Amino acid replacements in a minibinder against a DUF302 protein

The target was a DUF302 domain-containing protein from Desulfovibrionaceae.

Target sequence: MSGNMFIHAECRCSVDEAVRVLKARLSGKNIPLFAEFDHKLNAESVGMDMPGATVLVFGNPALGTGLMLKAPSLALDLPLRILVREEGGGCRLSCRDACALAREHGLDEHDETVGRLNALLRELLQGIQ

Starting binder sequence: SEEAARAKMEELISDMEAQLKEGINPKYARTFYDFVEDELPKLEKQVEDYPELEELLERLRSDFEAFKKEVEAAQ

Here is the predicted structure of the unmutated complex.
């Protein structure tokens, strides 16, 4: 019953290089990057350490607004996010599956916009070396 | 690898050509511009090892010159 909650991909490069590539992809597709959170840097600011973990927050306001008008509670879970975290000798990329998010908020998971968001997420995560 | 270099160039070309066709948004173009500028010399060196990629590199160079001019004109 717990279907695909997340989309994952792995890469052999560092967290910093994967983040650099993702930022260029977003920029190249005219997708606004709203924020970047470096959890390892934040941990260091309070004297703690952890493996690298960076979150990119991004979205298309036109698509996001349309979805929130249909399902207002999506405002808690939009804009979309990608996590890039250190794993073994490379990194792992993760984001929420947009169909799963739609279902959680009572939106039709077969919604055309939801499907396009999922396709975009898979395109952003794939093929990073 | 040859496959990685080809895929990277094809993706960059596709994104640049889309923005050239649709119009460049200077607010968001700078990160991509800087990325291509940094990657191009590396790709040029890689193509020395894979001559079959020379036409793709030529297209990338040509697209980037056009993209660069549009970004600079929009500033």
């Amino acid at each position: 019953m717990s279907g695909n909650m997340f989309i994952h991909a792995e890469c052999r490069c560092s967290v910093d290089e994967a983040v650099r590539v993702l930022k260029a992809r977003l920029s190249g597709k005219n997708i606004p990057l709203f924020a970047e959170f470096d959890h390892k840097l934040n941990a260091e600011s309070v004297g703690m350490d952890m493996p690298g973990a960076t979150v990119l927050v991004f979205g298309n306001p036109a698509l996001g607004t349309g979805l929130m008008l249909k399902a207002p509670s999506l405002a808690l879970d939009l804009p979309l996010r990608i996590l890039v975290r250190e794993e073994g000798g490379g990194c792992r990329l993760s984001c929420r599956d947009a169909c799963a998010l739609a279902r959680e908020h009572g939106l039709d998971e077969h919604d055309e916009t939801v499907g396009r968001l999922n396709a975009l997420l898979r395109e952003l995560l794939q093929g990073i070396q | 690898s040859e496959e990685a270099a080809r895929a990277k160039m094809e993706e960059l070309i596709s994104d640049m050509e889309a923005q050239l066709k649709e119009g460049i948004n200077p607010k968001y173009a700078r990160t991509f511009y800087d990325f291509v500028e940094d990657e191009l010399p590396k790709l040029e060196k890689q193509v020395e090892d894979y001559p079959e990629l020379e036409e793709l590199l030529e297209r990338l160079r040509s697209d980037f010159e056009a993209f660069k001019k549009e970004v600079e004109a929009a500033q």

All structures and binding outcomes were computed predictions, not measurements.

(1) The first mutant carried K8→L in binder helix 1, where the lysine had no consistent contact with the target. It ranked far lower than the starting design, which remained the incumbent, or best design so far. No reliable binding pose emerged, and the original contacts did not explain the loss.

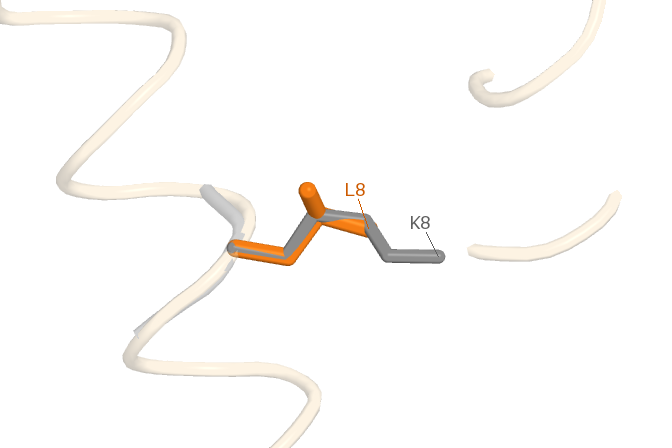
K8→L overlaid on the earlier pose, with the old side chain gray and the new one orange; target residues, blue in other close-ups, are too distant to appear. The close-ups each come from a single predicted structure, whose polar contacts are dashed; only those that persist from model to model count as bonds in the text.

(2) E11→S shortened a helix 1 glutamate that lay against target R25 and formed a salt bridge with it. This mutant was expected to be a much weaker binder than the incumbent. It could not be placed with confidence, possibly because the starting pose relied on a charge pair that serine could not supply.

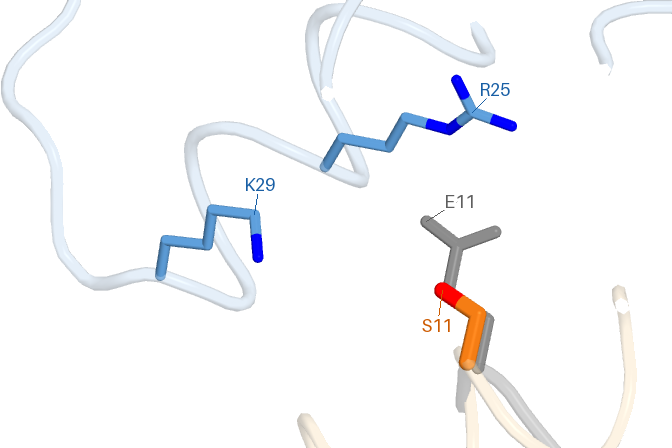
E11→S, with target R25 and K29.

(3) Q19→T replaced a helix 1 glutamine that hydrogen-bonded to the backbone of target S27 and G28. The mutant ranked far lower and was dropped. Its pose was uncertain, but the shorter, branched threonine may have been unable to reach that backbone.

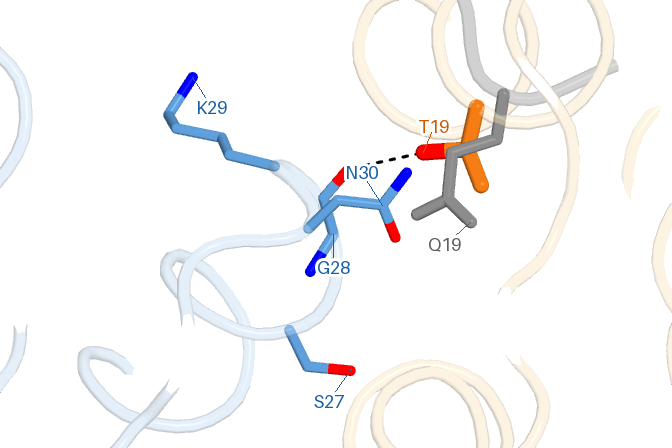
Q19→T, with target S27, G28, K29 and N30.

(4) D15→N, F32→D and F35→H were made together. In helix 1, D15 touched target G28 and formed a salt bridge with K29. In helix 2, F32 covered target S27 and G28, with a backbone hydrogen bond to S27, while F35 rested on target R20, V21 and A24. The result was expected to be a much weaker binder and was not kept. No dependable complex was predicted. Losing a charge pair along with nonpolar packing was a plausible cause, although the replacements could not be judged separately.

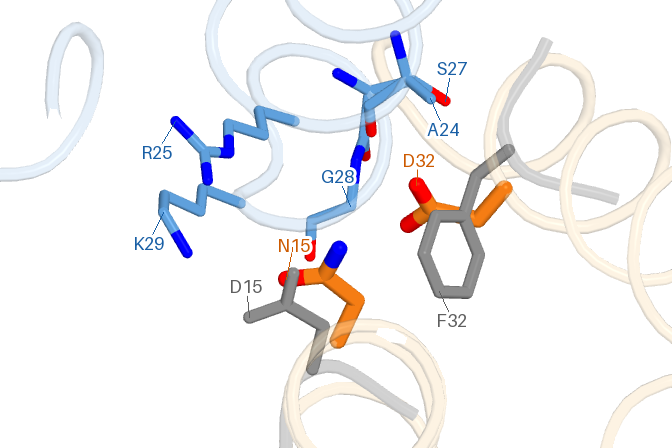
F32→D and D15→N overlaid on the earlier pose, with target A24, R25, S27, G28 and K29.

(5) Q46→E added a negative charge at a helix 2 position with no persistent target contact. The mutant ranked about level with the incumbent, which was retained. The glutamate also found no partner, which probably explained the lack of effect.

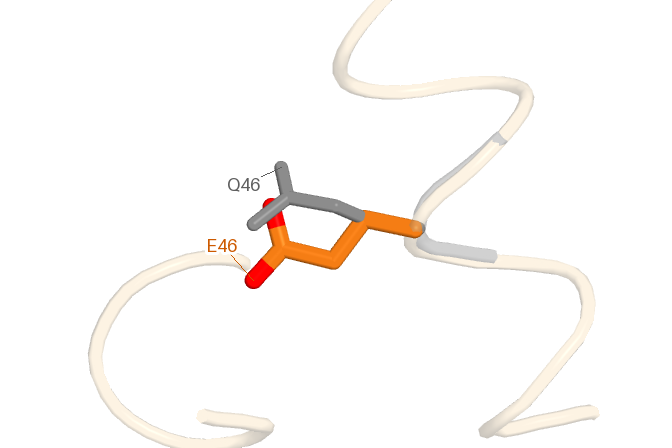
Q46→E, with no target residue near enough to show.

(6) A4→E replaced a helix 1 alanine that touched target Q129. Predicted binding was essentially unchanged, and the replacement was not carried forward. E4 kept the Q129 contact and added a salt bridge to target R12. That pair may have gained little over leaving both charges in water.

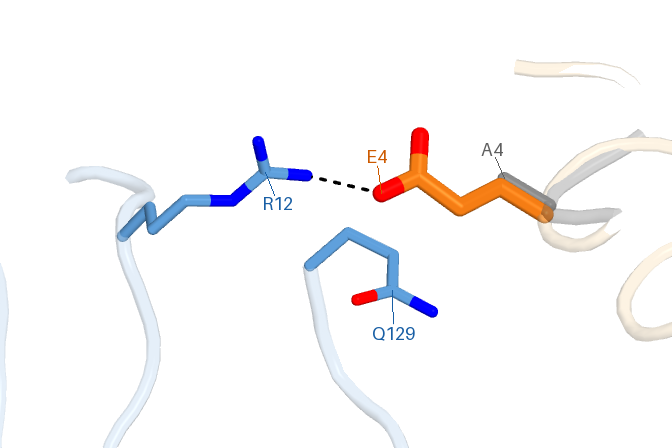
A4→E, with target R12 and Q129.

(7) This mutant combined K8→L, E11→S and Q46→E. Of the original residues, only E11 had engaged the target consistently, through packing and a salt bridge at R25. The combination ranked higher and became the incumbent. The binder shifted on the target, so that L8 lay against target R20 and V21, E46 formed a salt bridge with R20, and S11 only grazed A24 and R25. Binder S1 gained a backbone hydrogen bond to target E17, while A4 and A7 met target E17 and I128, respectively. Binder Y28 lost its backbone hydrogen bond to target S27, and T31 left target K23 and S27. Alone, the first two replacements had been very unfavorable and the third neutral, so the benefit depended on combining them. The small serine may have permitted a pose in which leucine reached nonpolar surface and glutamate reached a positive charge.

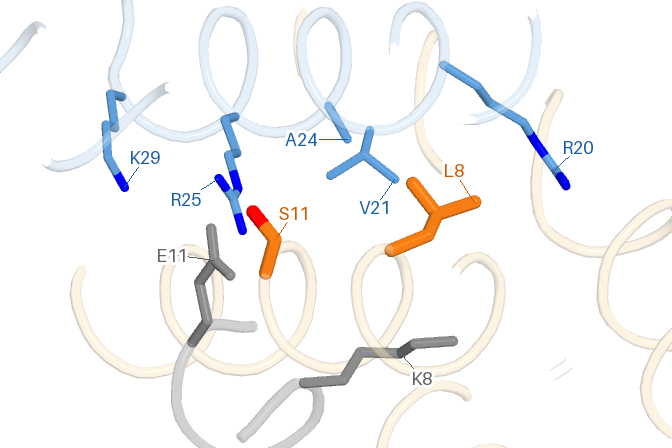
E11→S and K8→L, with target R20, V21, A24, R25 and K29.

(8) A5→V enlarged a helix 1 residue that made no regular contact with the target. The mutant was expected to be a stronger binder and took over as the incumbent. V5 likewise stayed off the interface, and a hydrogen bond from binder Q19 to target N30 disappeared, so the contacts did not account for the gain.

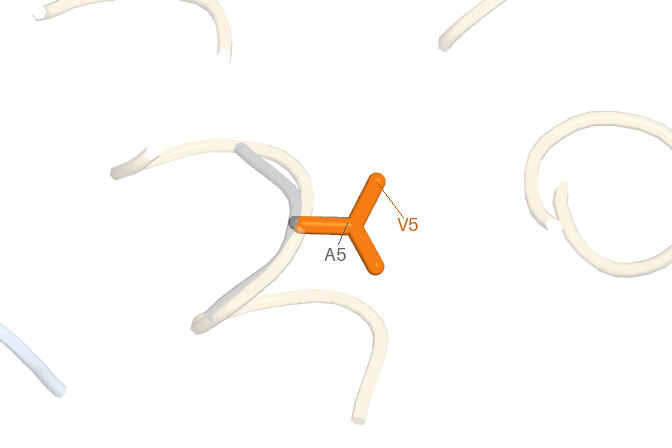
A5→V, with no target residue within drawing range.

(9) L12→G removed a helix 1 side chain that rested on target A24. It ranked far lower, leaving the incumbent in place. G12 made no lasting target contact. The loss of nonpolar packing probably mattered, and the flexibility of glycine may also have destabilized the helix.

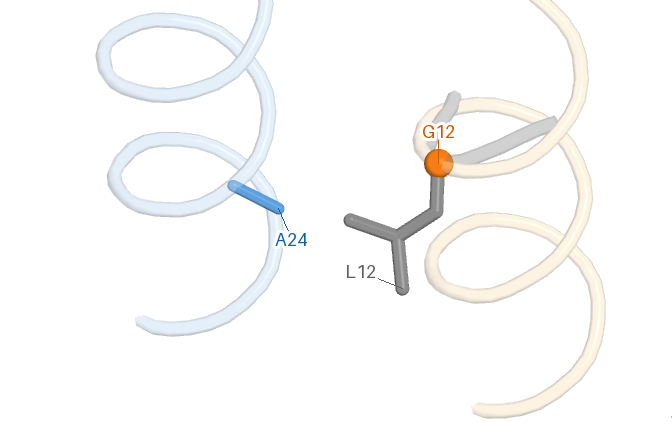
L12→G, with target A24.

(10) D49→G changed a binder loop residue with no stable target contact. This mutant ranked higher and was carried forward as the incumbent. G49 did not engage the target either, but binder Q19 regained its hydrogen bond to target N30. That bond was a doubtful explanation, since mutant 8 had improved while losing it. Glycine may instead have eased the geometry of the loop.

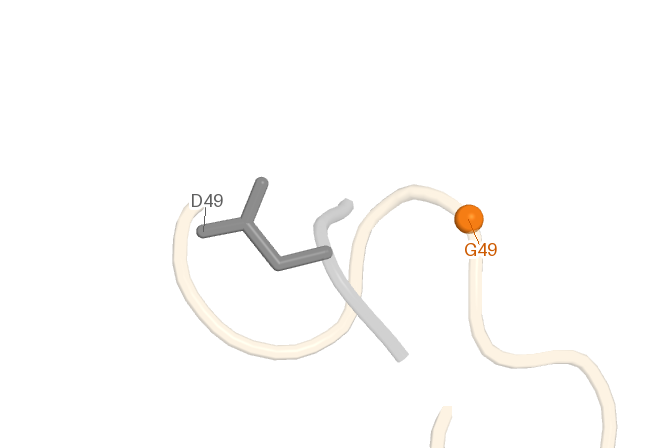
D49→G, with the old binder overlaid on the new pose and no target residue close enough to show.

(11) A7→F, D15→N and F35→M were introduced together. In the incumbent, A7 touched target V21, D15 touched target G28 and paired with K29, and F35 lay across target K23, A24 and S27. A much weaker binder was predicted, and the incumbent stood. The pose was unresolved. Crowding at position 7, loss of the salt bridge or loss of the aromatic ring at position 35 could each have contributed.

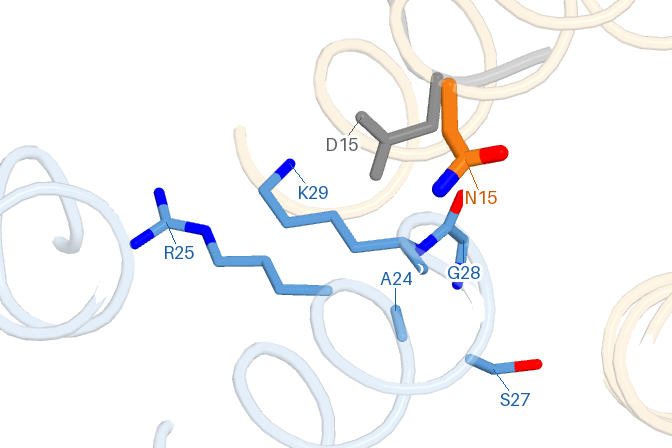
D15→N overlaid on the earlier pose, with target A24, R25, S27, G28 and K29.

(12) L12→F, F32→M and F35→I exchanged nonpolar residues facing the target helix. L12 had contacted target A24, F32 had covered S27 and G28, and F35 had spanned K23, A24 and S27. The mutant ranked far below the incumbent and was discarded. It yielded no trustworthy pose, suggesting that this surface required particular side-chain shapes as well as nonpolar character.

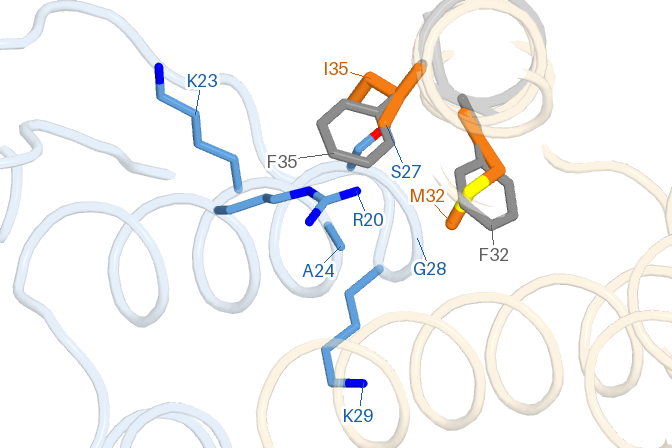
F35→I and F32→M overlaid on the earlier pose, with target R20, K23, A24, S27, G28 and K29.

(13) The next mutant carried E3→D, Q19→H and F32→W. E3, in helix 1, had touched target Q129, Q19 had hydrogen-bonded to target N30 and the G28 backbone, and F32 had covered target S27 and G28. It was expected to be a much weaker binder and was not adopted. D3 formed a salt bridge with target R12, H19 kept only the G28 bond, W32 covered the same residues as before, and binder A7 lost contact with target V21. A poorer fit of histidine or tryptophan near G28 was possible, but no replacement was tested alone.

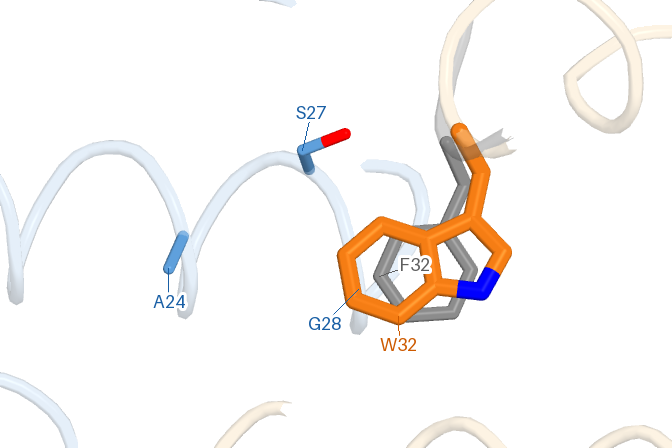
F32→W, with target A24, S27 and G28.

(14) L12→I, D15→E and E39→L altered the binder's contact with target A24, its contacts with G28 and K29, and a salt bridge from helix 2 to target R20, respectively. The combination ranked far lower and was set aside. Its placement on the target was uncertain. Leucine could not preserve the charge pair with R20, while the different branching of isoleucine and the extra length of glutamate may have disturbed the fit of helix 1.

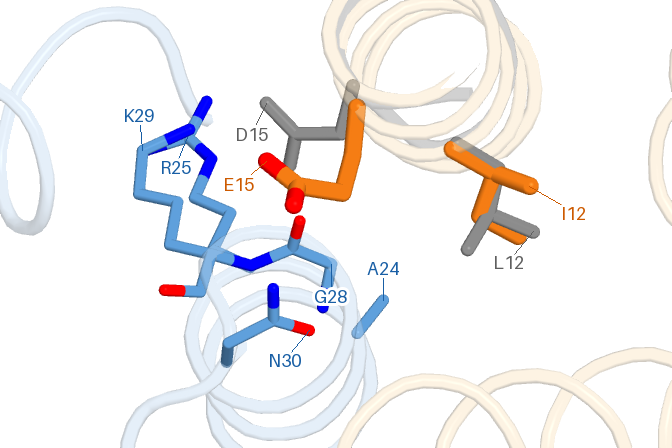
D15→E and L12→I overlaid on the earlier pose, with target A24, R25, G28, K29 and N30.

(15) E3→K reversed the charge of the binder residue lying against target Q129. The ranking hardly moved, and the incumbent was kept. K3 still touched Q129, suggesting that charge mattered little there. Binder A7 again lost contact with target V21, so that loss alone was unlikely to explain mutant 13.

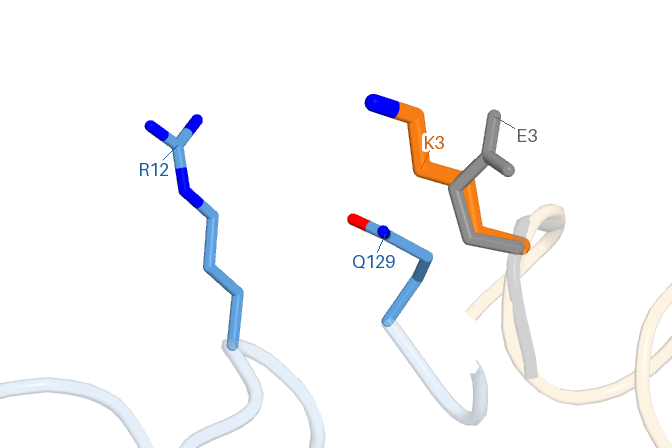
E3→K, with target R12 and Q129.

(16) L12→F, by itself, replaced the leucine resting on target A24. The mutant was expected to be a weaker binder and did not displace the incumbent. F12 still contacted A24, but the larger, rigid ring probably fitted less well. The decline was smaller than for mutant 12, implying that one or both of the other replacements had added to the loss there.

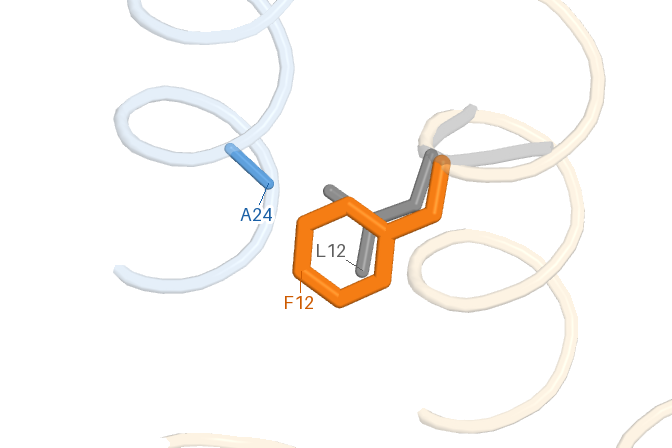
L12→F, with target A24.

The best design overall was mutant 10, carrying A5→V, K8→L, E11→S, Q46→E and D49→G. It ranked far higher than the starting design and had a confidently predicted interface.

Final binder sequence: SEEAVRALMESLISDMEAQLKEGINPKYARTFYDFVEDELPKLEKEVEGYPELEELLERLRSDFEAFKKEVEAAQ

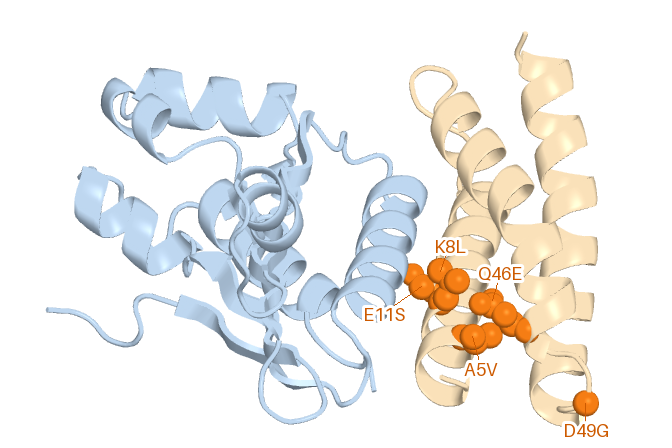
The final complex, with the target pale blue, the binder pale orange and side chains that differ from the start shown as orange spheres.

The predictions favored two binder helices presenting nonpolar side chains along the target helix: L8 against target R20 and V21, L12 against A24, F35 across K23, A24 and S27, and F32 over S27 and G28. Position 12 gave the clearest evidence on size, with leucine preferred to phenylalanine and strongly preferred to glycine. Around this patch, the favored design paired acidic D15 with target K29, and E39 and E46 with target R20, while the long polar Q19 reached target N30 and the G28 backbone. Support for D15, F32, F35 and E39 came only from contacts and combined replacements.

The predictions favored L8, S11 and E46 as a set, although none helped alone, and also V5 and G49 away from the interface. They disfavored threonine at position 19 in the starting pose, and every combination that replaced an interface phenylalanine or altered D15. An added salt bridge at position 4 and a reversed charge at position 3 brought no predicted benefit.